Engineer: The target is a DUF1488 domain-containing protein from Pseudomonadota, possibly just one domain of it: MTFRGDCKIEVSAYEISPNAWRAEVSILRVSDGEILLPRTTVRESINTYSNAGTALEVARAYAEAMITAGQFDCSPA

The starting design is a 113-residue nanobody: DVQLQASGGGSVQAGGSLRLSCVASQNVSSFFVVGWYRQVPGSQRERVALIALGLPSYAGSVEGRFTISRDNAKNSIYLQMNNLKPEDSAVYYCRAISFDDYWGQGTQVTVSS

Here is the predicted structure of the unmutated complex.
Amino acid sequence: MTFRGDCKIEVSAYEISPNAWRAEVSILRVSDGEILLPRTTVRESINTYSNAGTALEVARAYAEAMITAGQFDCSPA
Amino acid sequence: DVQLQASGGGSVQAGGSLRLSCVASQNVSSFFVVGWYRQVPGSQRERVALIALGLPSYAGSVEGRFTISRDNAKNSIYLQMNNLKPEDSAVYYCRAISFDDYWGQGTQVTVSS
Repeated sequence: MTFRGDCKIEVSAYEISPNAWRAEVSILRVSDGEILLPRTTVRESINTYSNAGTALEVARAYAEAMITAGQFDCSPA
Repeated sequence: DVQLQASGGGSVQAGGSLRLSCVASQNVSSFFVVGWYRQVPGSQRERVALIALGLPSYAGSVEGRFTISRDNAKNSIYLQMNNLKPEDSAVYYCRAISFDDYWGQGTQVTVSS
């Protein structure tokens, strides 16, 4: 569970076949509970990773990059 | 089969600057995440700066002082480190992630007060 400003980043990973993991991410604003990014696969194309840790790291990195780029309003409502 | 070669570390006084480089043996544009981590002895590696979806992100302790960049033509990833503090002293490792993840062998940064 990771916070950037008023944004809470949640990541999850699941195995779709042996040694093939996918990652999902969601972002909500803590102050009002607004869902800024609903649960979304990290990329449109089905990308897989060899283990859960790698998948989680990619999902977290993508969310933090999007927030840093200003794609979501992480100021308190 | 992916090799990452980190360089550019050294010794500087607090307030100084260094630029780290990491050269990949394959096209850096093919990785989903590239970036830099650092480690002091006895601690886990910690994230410093990453590029994901073409967008940079930074650990809070370095934001505003460090800048990560990528040069696809040179298959290289850079970390510009300004206003260095003794707390930045560590071995810095570059990392690249596709299906698997890959690590460079590290470059030492030492900041003296």

How does it sit?

Analyst: The structures and binding outcomes here are model predictions, so experiments might show something different. Numbering is sequential along each chain, with no antibody scheme.

The binder lies along a target helix. Its V33, L50, A52, L53, L55 and I97 cover a largely nonpolar strip of target V58, A61, Y62, A65, M66 and A69. Alongside, framework Y37 hydrogen-bonds to target E57, and framework R47 forms a salt bridge with target E64. Binder F32 and F99 meet the neighbouring target loop around Y49.

Engineer: Is L55Q, in CDR2, predicted to bind better, worse or the same as the start?

Analyst: Worse. Leucine rests against target A65, M66 and A69, and with glutamine no reliable binding arrangement emerges. A polar amide probably suits that nonpolar patch poorly. The start remains the working design.

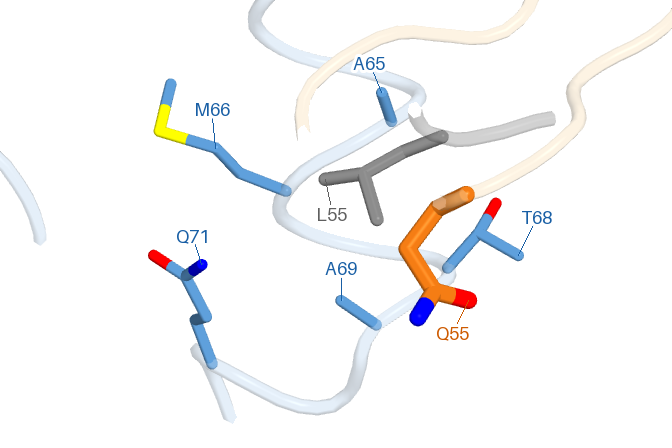
L55Q near target A65, M66 and A69, with the old side chain gray, the new one orange and target residues blue. The close-ups each come from a single predicted structure, whose polar contacts are dashed; only those that persist from model to model count as bonds in the text.

Engineer: Should F32T with L55S and F99L be considered a gain-of-binding variant?

Analyst: No, it is predicted to lose binding. It removes both aromatic rings touching target Y49 and puts a small polar residue at binder position 55. Lost packing is a plausible cause, but the complex is uncertain and no single substitution can be blamed.

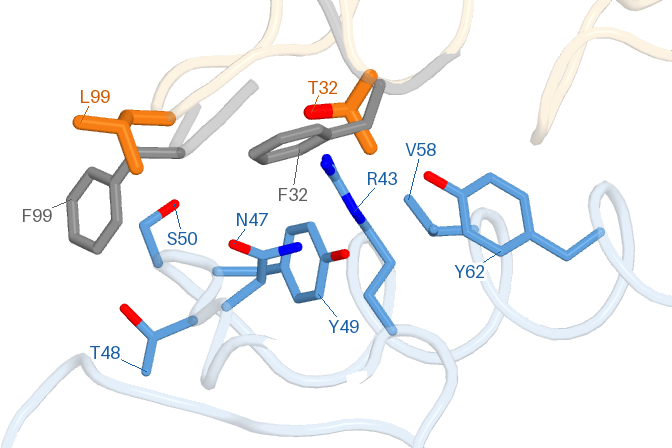
F32T and F99L laid onto the earlier pose, near target N47, T48, Y49 and S50.

Engineer: Assess whether L55F is likely to gain or lose affinity.

Analyst: Likely neither, as predicted affinity holds. The ring keeps contact with target A65 and A69 but loses M66, while binder S57 gains a hydrogen bond to target E64. The patch seems to accept a larger hydrophobic group without rewarding it, so leucine stays.

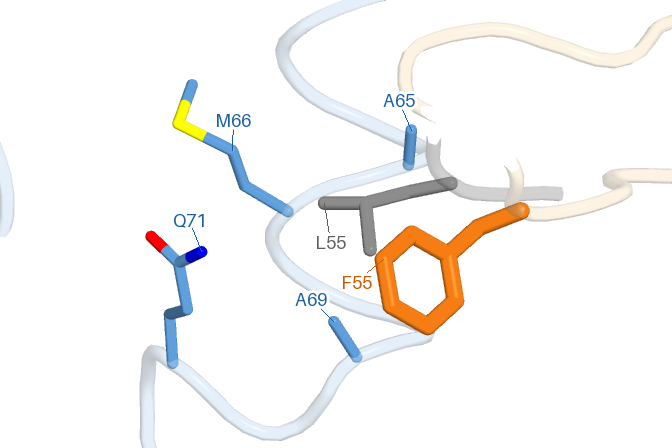
L55F beside target A65, M66, A69 and Q71.

Engineer: Do L55W, P56M and R95Y together disrupt association?

Analyst: Yes, in the prediction. Before the change, binder P56 only grazes target A65 and T68, and R95 in CDR3 grazes target E57. The variant has no dependable placement, so its contacts cannot explain the loss.

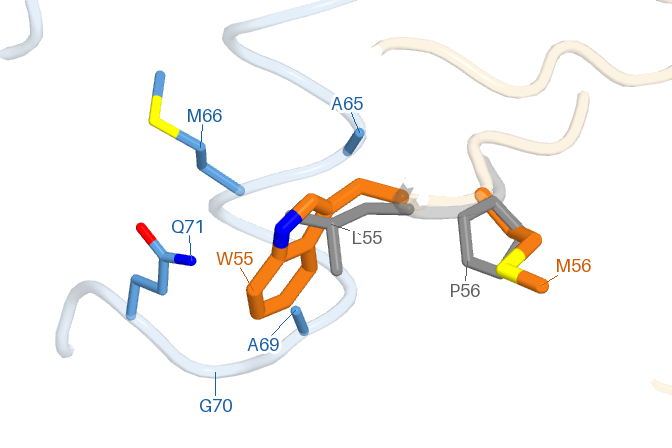
L55W and P56M laid onto the earlier pose, near target A65, M66 and A69.

Engineer: Following F99W in CDR3, how does the binder compare with the working design?

Analyst: It is predicted to bind worse. Phenylalanine lies against target T48, Y49 and S50, and its backbone hydrogen-bonds to that of S50. Tryptophan leaves the docking uncertain, perhaps because its double ring cannot fit while preserving that backbone pairing.

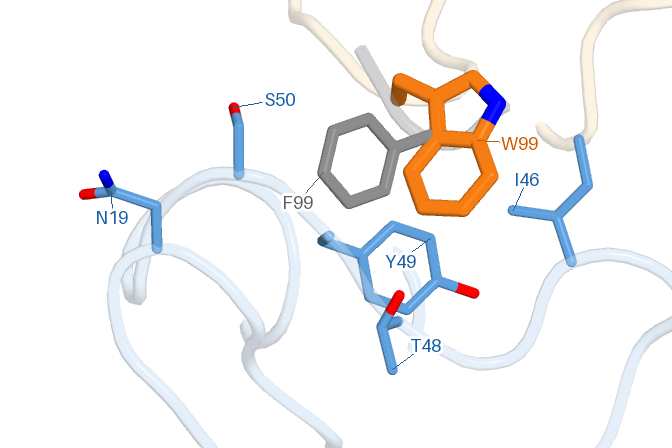
F99W beside target N19, T48, Y49 and S50.

Engineer: Good or bad for binding: S57N with I97Q?

Analyst: Neither, by prediction, but the binder sits differently. Its residue 57 moves from target E64 and A65 to Q71. Its residue 97 leaves target V58 to touch A69 and hydrogen-bond to the backbone of A65. This says little about how either fits the original arrangement, and neither is kept.

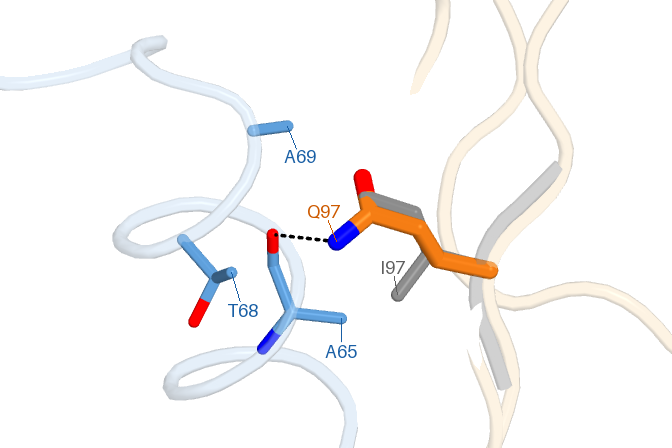
I97Q near target A65, T68 and A69, with the old binder laid onto the new pose.

Engineer: Is the variant with L53Y, L55Q and D100H better, worse or the same?

Analyst: Predicted to be worse. It alters the leucine touching target Y62 and the aspartate bonded to target S50, and no trustworthy complex results. L55Q is already unfavorable alone, so the other two cannot be judged.

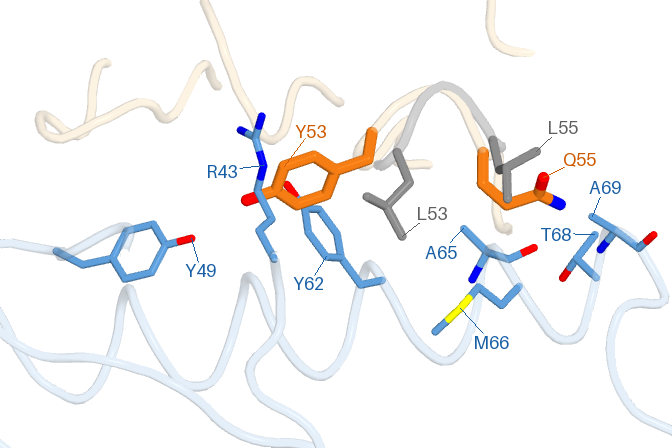
L53Y and L55Q laid onto the earlier pose, near target Y62, A65, M66 and A69.

Engineer: Does L50Y with A52V, both in CDR2, count as a gain of binding?

Analyst: No, the predicted effect is neutral. Tyrosine keeps the contact with target A61 and adds a hydrogen bond to E57. Valine reaches target A65 as well as A61 and Y62. However, binder V33 loses target A61 and binder S57 loses target E64, which may cancel the gains. The working design is unchanged.

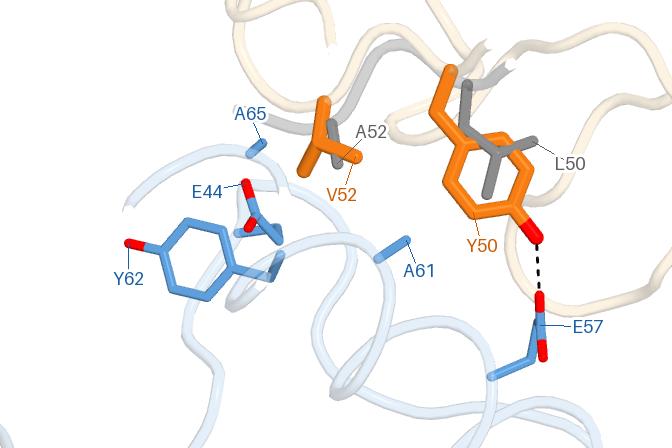
A52V and L50Y beside target E57, A61, Y62 and A65.

Engineer: Are F32W, V33L and S98V together likely to gain or lose affinity?

Analyst: They are expected to lose it. In CDR1, F32 originally meets target N47 and Y49, and V33 meets target V58 and A61. Binder S98 only brushes the target loop. Enlarging all three may crowd the interface, though the variant's placement is too uncertain to tell.

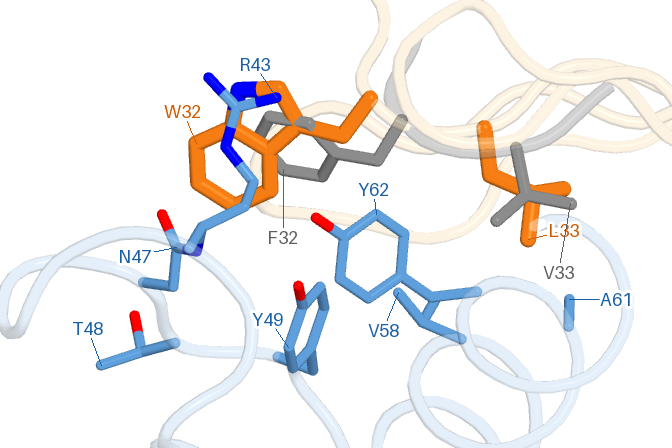
F32W and V33L near target N47, Y49, V58 and A61.

Engineer: Does D101Q in CDR3 disrupt association?

Analyst: No, modelled association is about the same. Glutamine hydrogen-bonds to target T54 as aspartate does, suggesting that this contact needs no negative charge. The substitution is not carried forward.

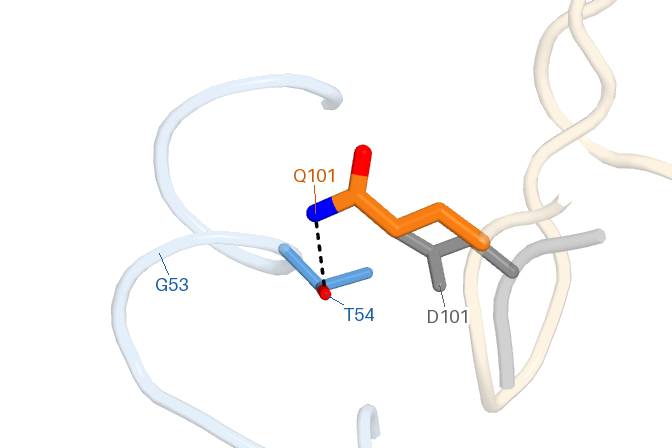
D101Q beside target G53 and T54.

Engineer: Following L55W alone, how does the binder compare?

Analyst: It is predicted to bind comparably, so leucine stays. Like phenylalanine, tryptophan covers target A65 and A69 but gives up M66. The earlier loss with L55W therefore probably involves P56M, R95Y or the combination.

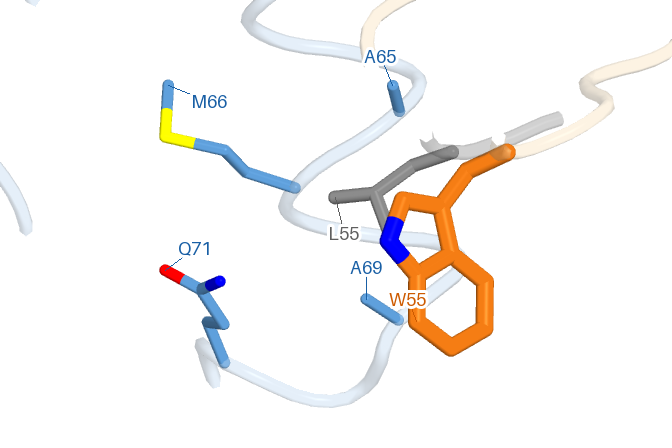
L55W beside target A65, M66, A69 and Q71.

Engineer: Good or bad for binding: F32Y with V33I?

Analyst: Bad, according to the prediction. The pair adds a hydroxyl to the ring by target N47 and Y49, and a carbon to the side chain by target V58 and A61. No clear binding mode remains. Space may be tight here, though either substitution could be responsible.

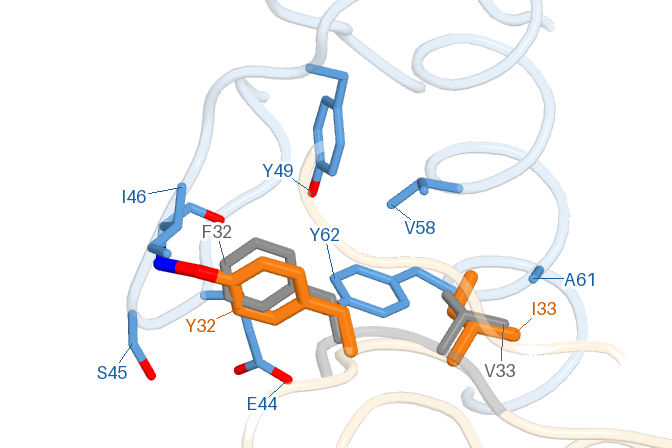
F32Y and V33I near target I46, Y49, V58 and Y62.

Engineer: Is F32W with I97V better, worse or the same?

Analyst: Worse, as modelled. It enlarges the ring beside target Y49 and shortens the side chain covering target V58, and the binder cannot be placed reliably. Both trials containing F32W lose ground, but neither isolates it.

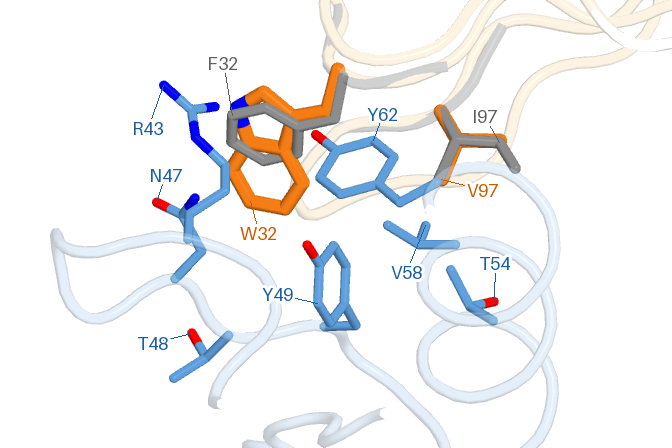
F32W and I97V laid onto the earlier pose, near target N47, Y49 and V58.

Engineer: Should F32Q be considered a gain-of-binding variant?

Analyst: Yes, and the predicted gain is large. Phenylalanine simply leans on target N47 and Y49. Glutamine nestles against target I46 and Y49, hydrogen-bonding to the I46 backbone and to Y49 and Y62. Elsewhere, binder Y58 gains a backbone hydrogen bond to target R4.

An amide both donates and accepts hydrogen bonds, so it probably satisfies polar groups between the target's loop and helix that a phenyl ring cannot. F32Q joins the working design.

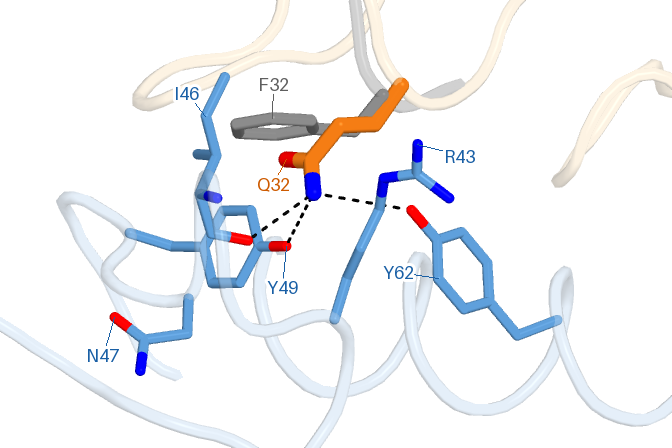
F32Q among target I46, N47, Y49 and Y62.

Engineer: Assess whether adding S30P and P56D is likely to gain or lose affinity.

Analyst: Likely to lose it, the prediction says. Binder residue 30 gives up a faint contact with target I46, while residue 56 stays peripheral. Binder Q32 shifts its packing from target I46 to N47, and the bond to target R4 disappears. Adding one proline and removing another may reshape the binder's loops. Neither is kept.

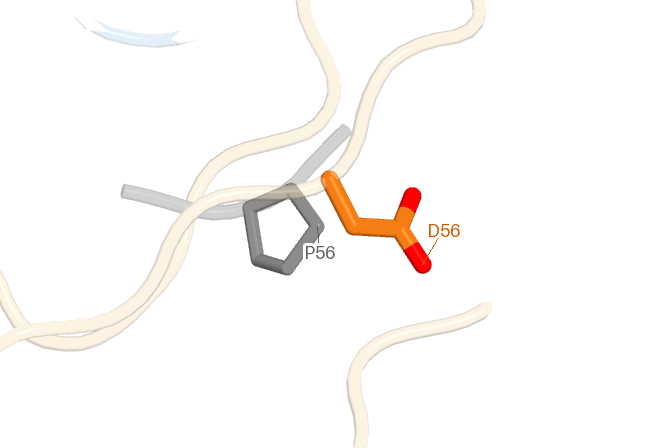
P56D, with no target residue close enough to be drawn.

Engineer: Do S57T and F99Y disrupt association?

Analyst: No, they are predicted to promote it. Tyrosine retains the backbone pairing with target S50 and the packing against Y49, loses T48, and adds a hydrogen bond to the backbone of target N19. Threonine, with its extra methyl group, touches target A65 as well as E64. Either could supply the gain, and both enter the working design.

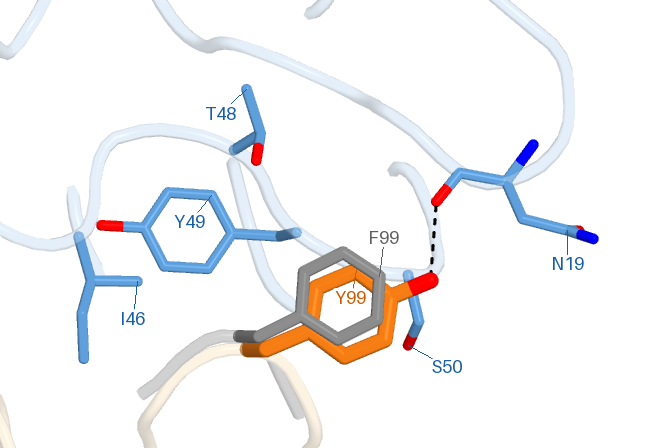
F99Y beside target N19, T48, Y49 and S50.

Engineer: Following L50R, L55I and R95K, how does the binder compare?

Analyst: It is predicted to bind better. Binder L50 hardly reaches the target in the working design, whereas arginine lies across target A61 and forms salt bridges with E57 and E64. Isoleucine keeps target A65 and A69 and adds T68. Lysine preserves the salt bridge that binder R95 by now makes with target E57, and also rests against that residue.

Binder R47 loses a salt bridge to target E57 but escapes the like charge of target R60, while binder D101 ends up near the like-charged E57. Bridging both glutamates is a plausible source of the gain, though it is not isolated. All three substitutions are carried forward.

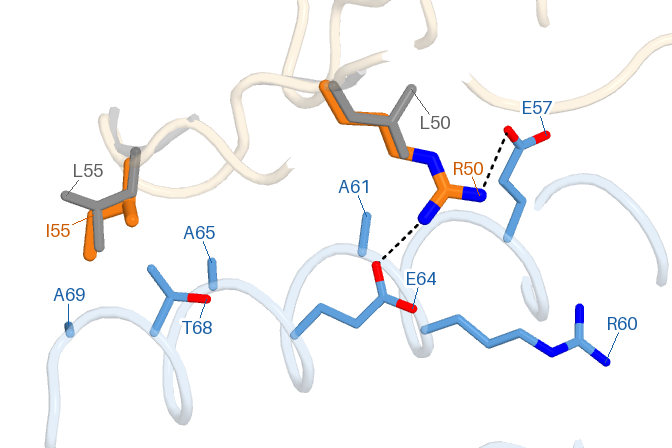
L55I and L50R along target E57, A61, E64, A65, T68 and A69.

Engineer: Good or bad for binding: R50K with A52F?

Analyst: Predicted to be bad. Lysine holds target E57 but loses E64 and A61. Phenylalanine adds contacts with target E44 and A65, yet binder Q32 loses its hydrogen bond to target Y62, and binder V33 and L53 lose packing. The shorter cation, the bulky ring or both may be at fault, and the working design stands.

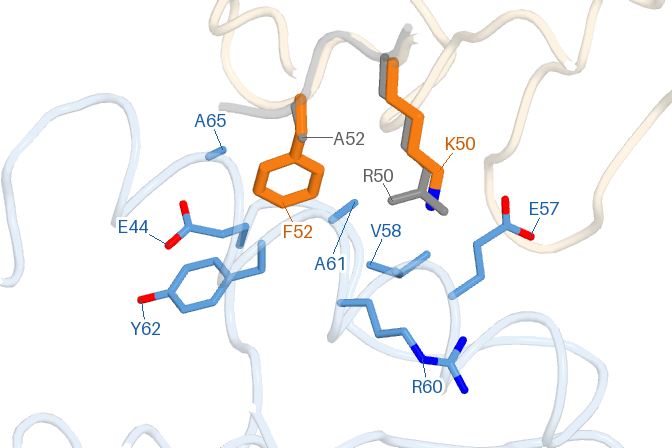
A52F and R50K near target E44, E57, A61, Y62 and A65.

Engineer: Is the variant with R50L, T57S and Y99F better, worse or the same?

Analyst: Worse in the prediction. Restoring these starting residues removes binder position 50's salt bridges to target E57 and E64, the threonine's packing against target E64 and T68, and the hydrogen bond to target N19. That supports their value as a group without ranking them.

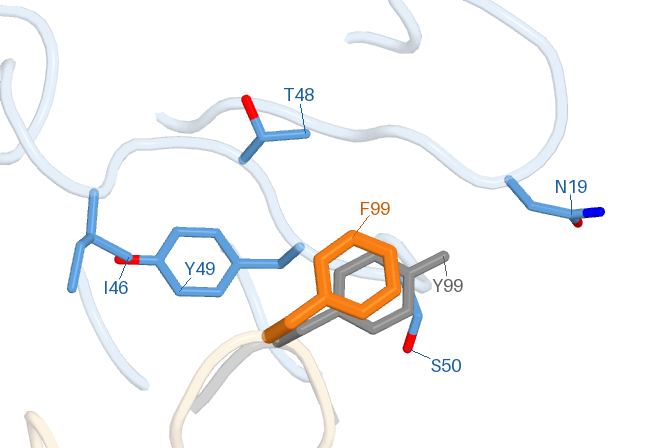
Y99F beside target N19, I46, T48, Y49 and S50.

Engineer: Which design is best overall?

Analyst: The one carrying F32Q, L50R, L55I, S57T, R95K and F99Y, which has a confidently modelled interface and is predicted to bind far better than the start: DVQLQASGGGSVQAGGSLRLSCVASQNVSSFQVVGWYRQVPGSQRERVARIALGIPTYAGSVEGRFTISRDNAKNSIYLQMNNLKPEDSAVYYCKAISYDDYWGQGTQVTVSS

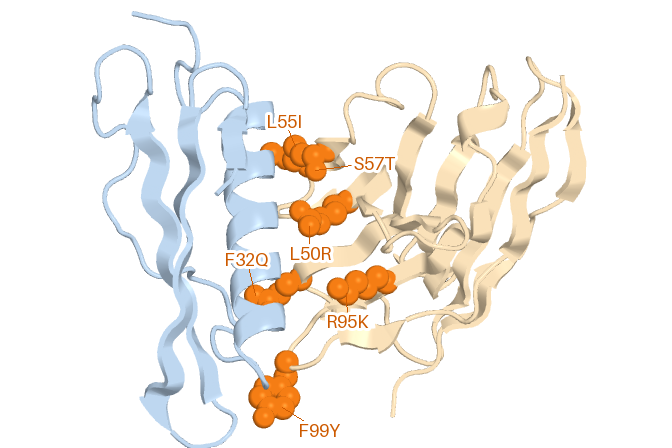
The whole final complex, with the target pale blue, the binder pale orange and side chains that differ from the start as orange spheres.

Engineer: What does this target want from a binder?

Analyst: The predictions most clearly favor glutamine at binder position 32, hydrogen-bonding to target I46, Y49 and Y62. From combined substitutions, they also favor tyrosine at 99, reaching target N19 while pairing with the S50 backbone, and threonine at 57 against the helix. Target E57 and E64 appear to suit positive partners, namely binder R50 and K95 alongside R47.

The helix's nonpolar strip is covered by modestly sized hydrophobic residues at binder positions 33, 52, 53, 55 and 97, with room for an aromatic ring at 55. The predictions argue directly against glutamine at 55 and tryptophan at 99. Less certainly, they discourage extra bulk at 32 and 33, phenylalanine at 52 paired with lysine at 50, and changing where the loops carry proline.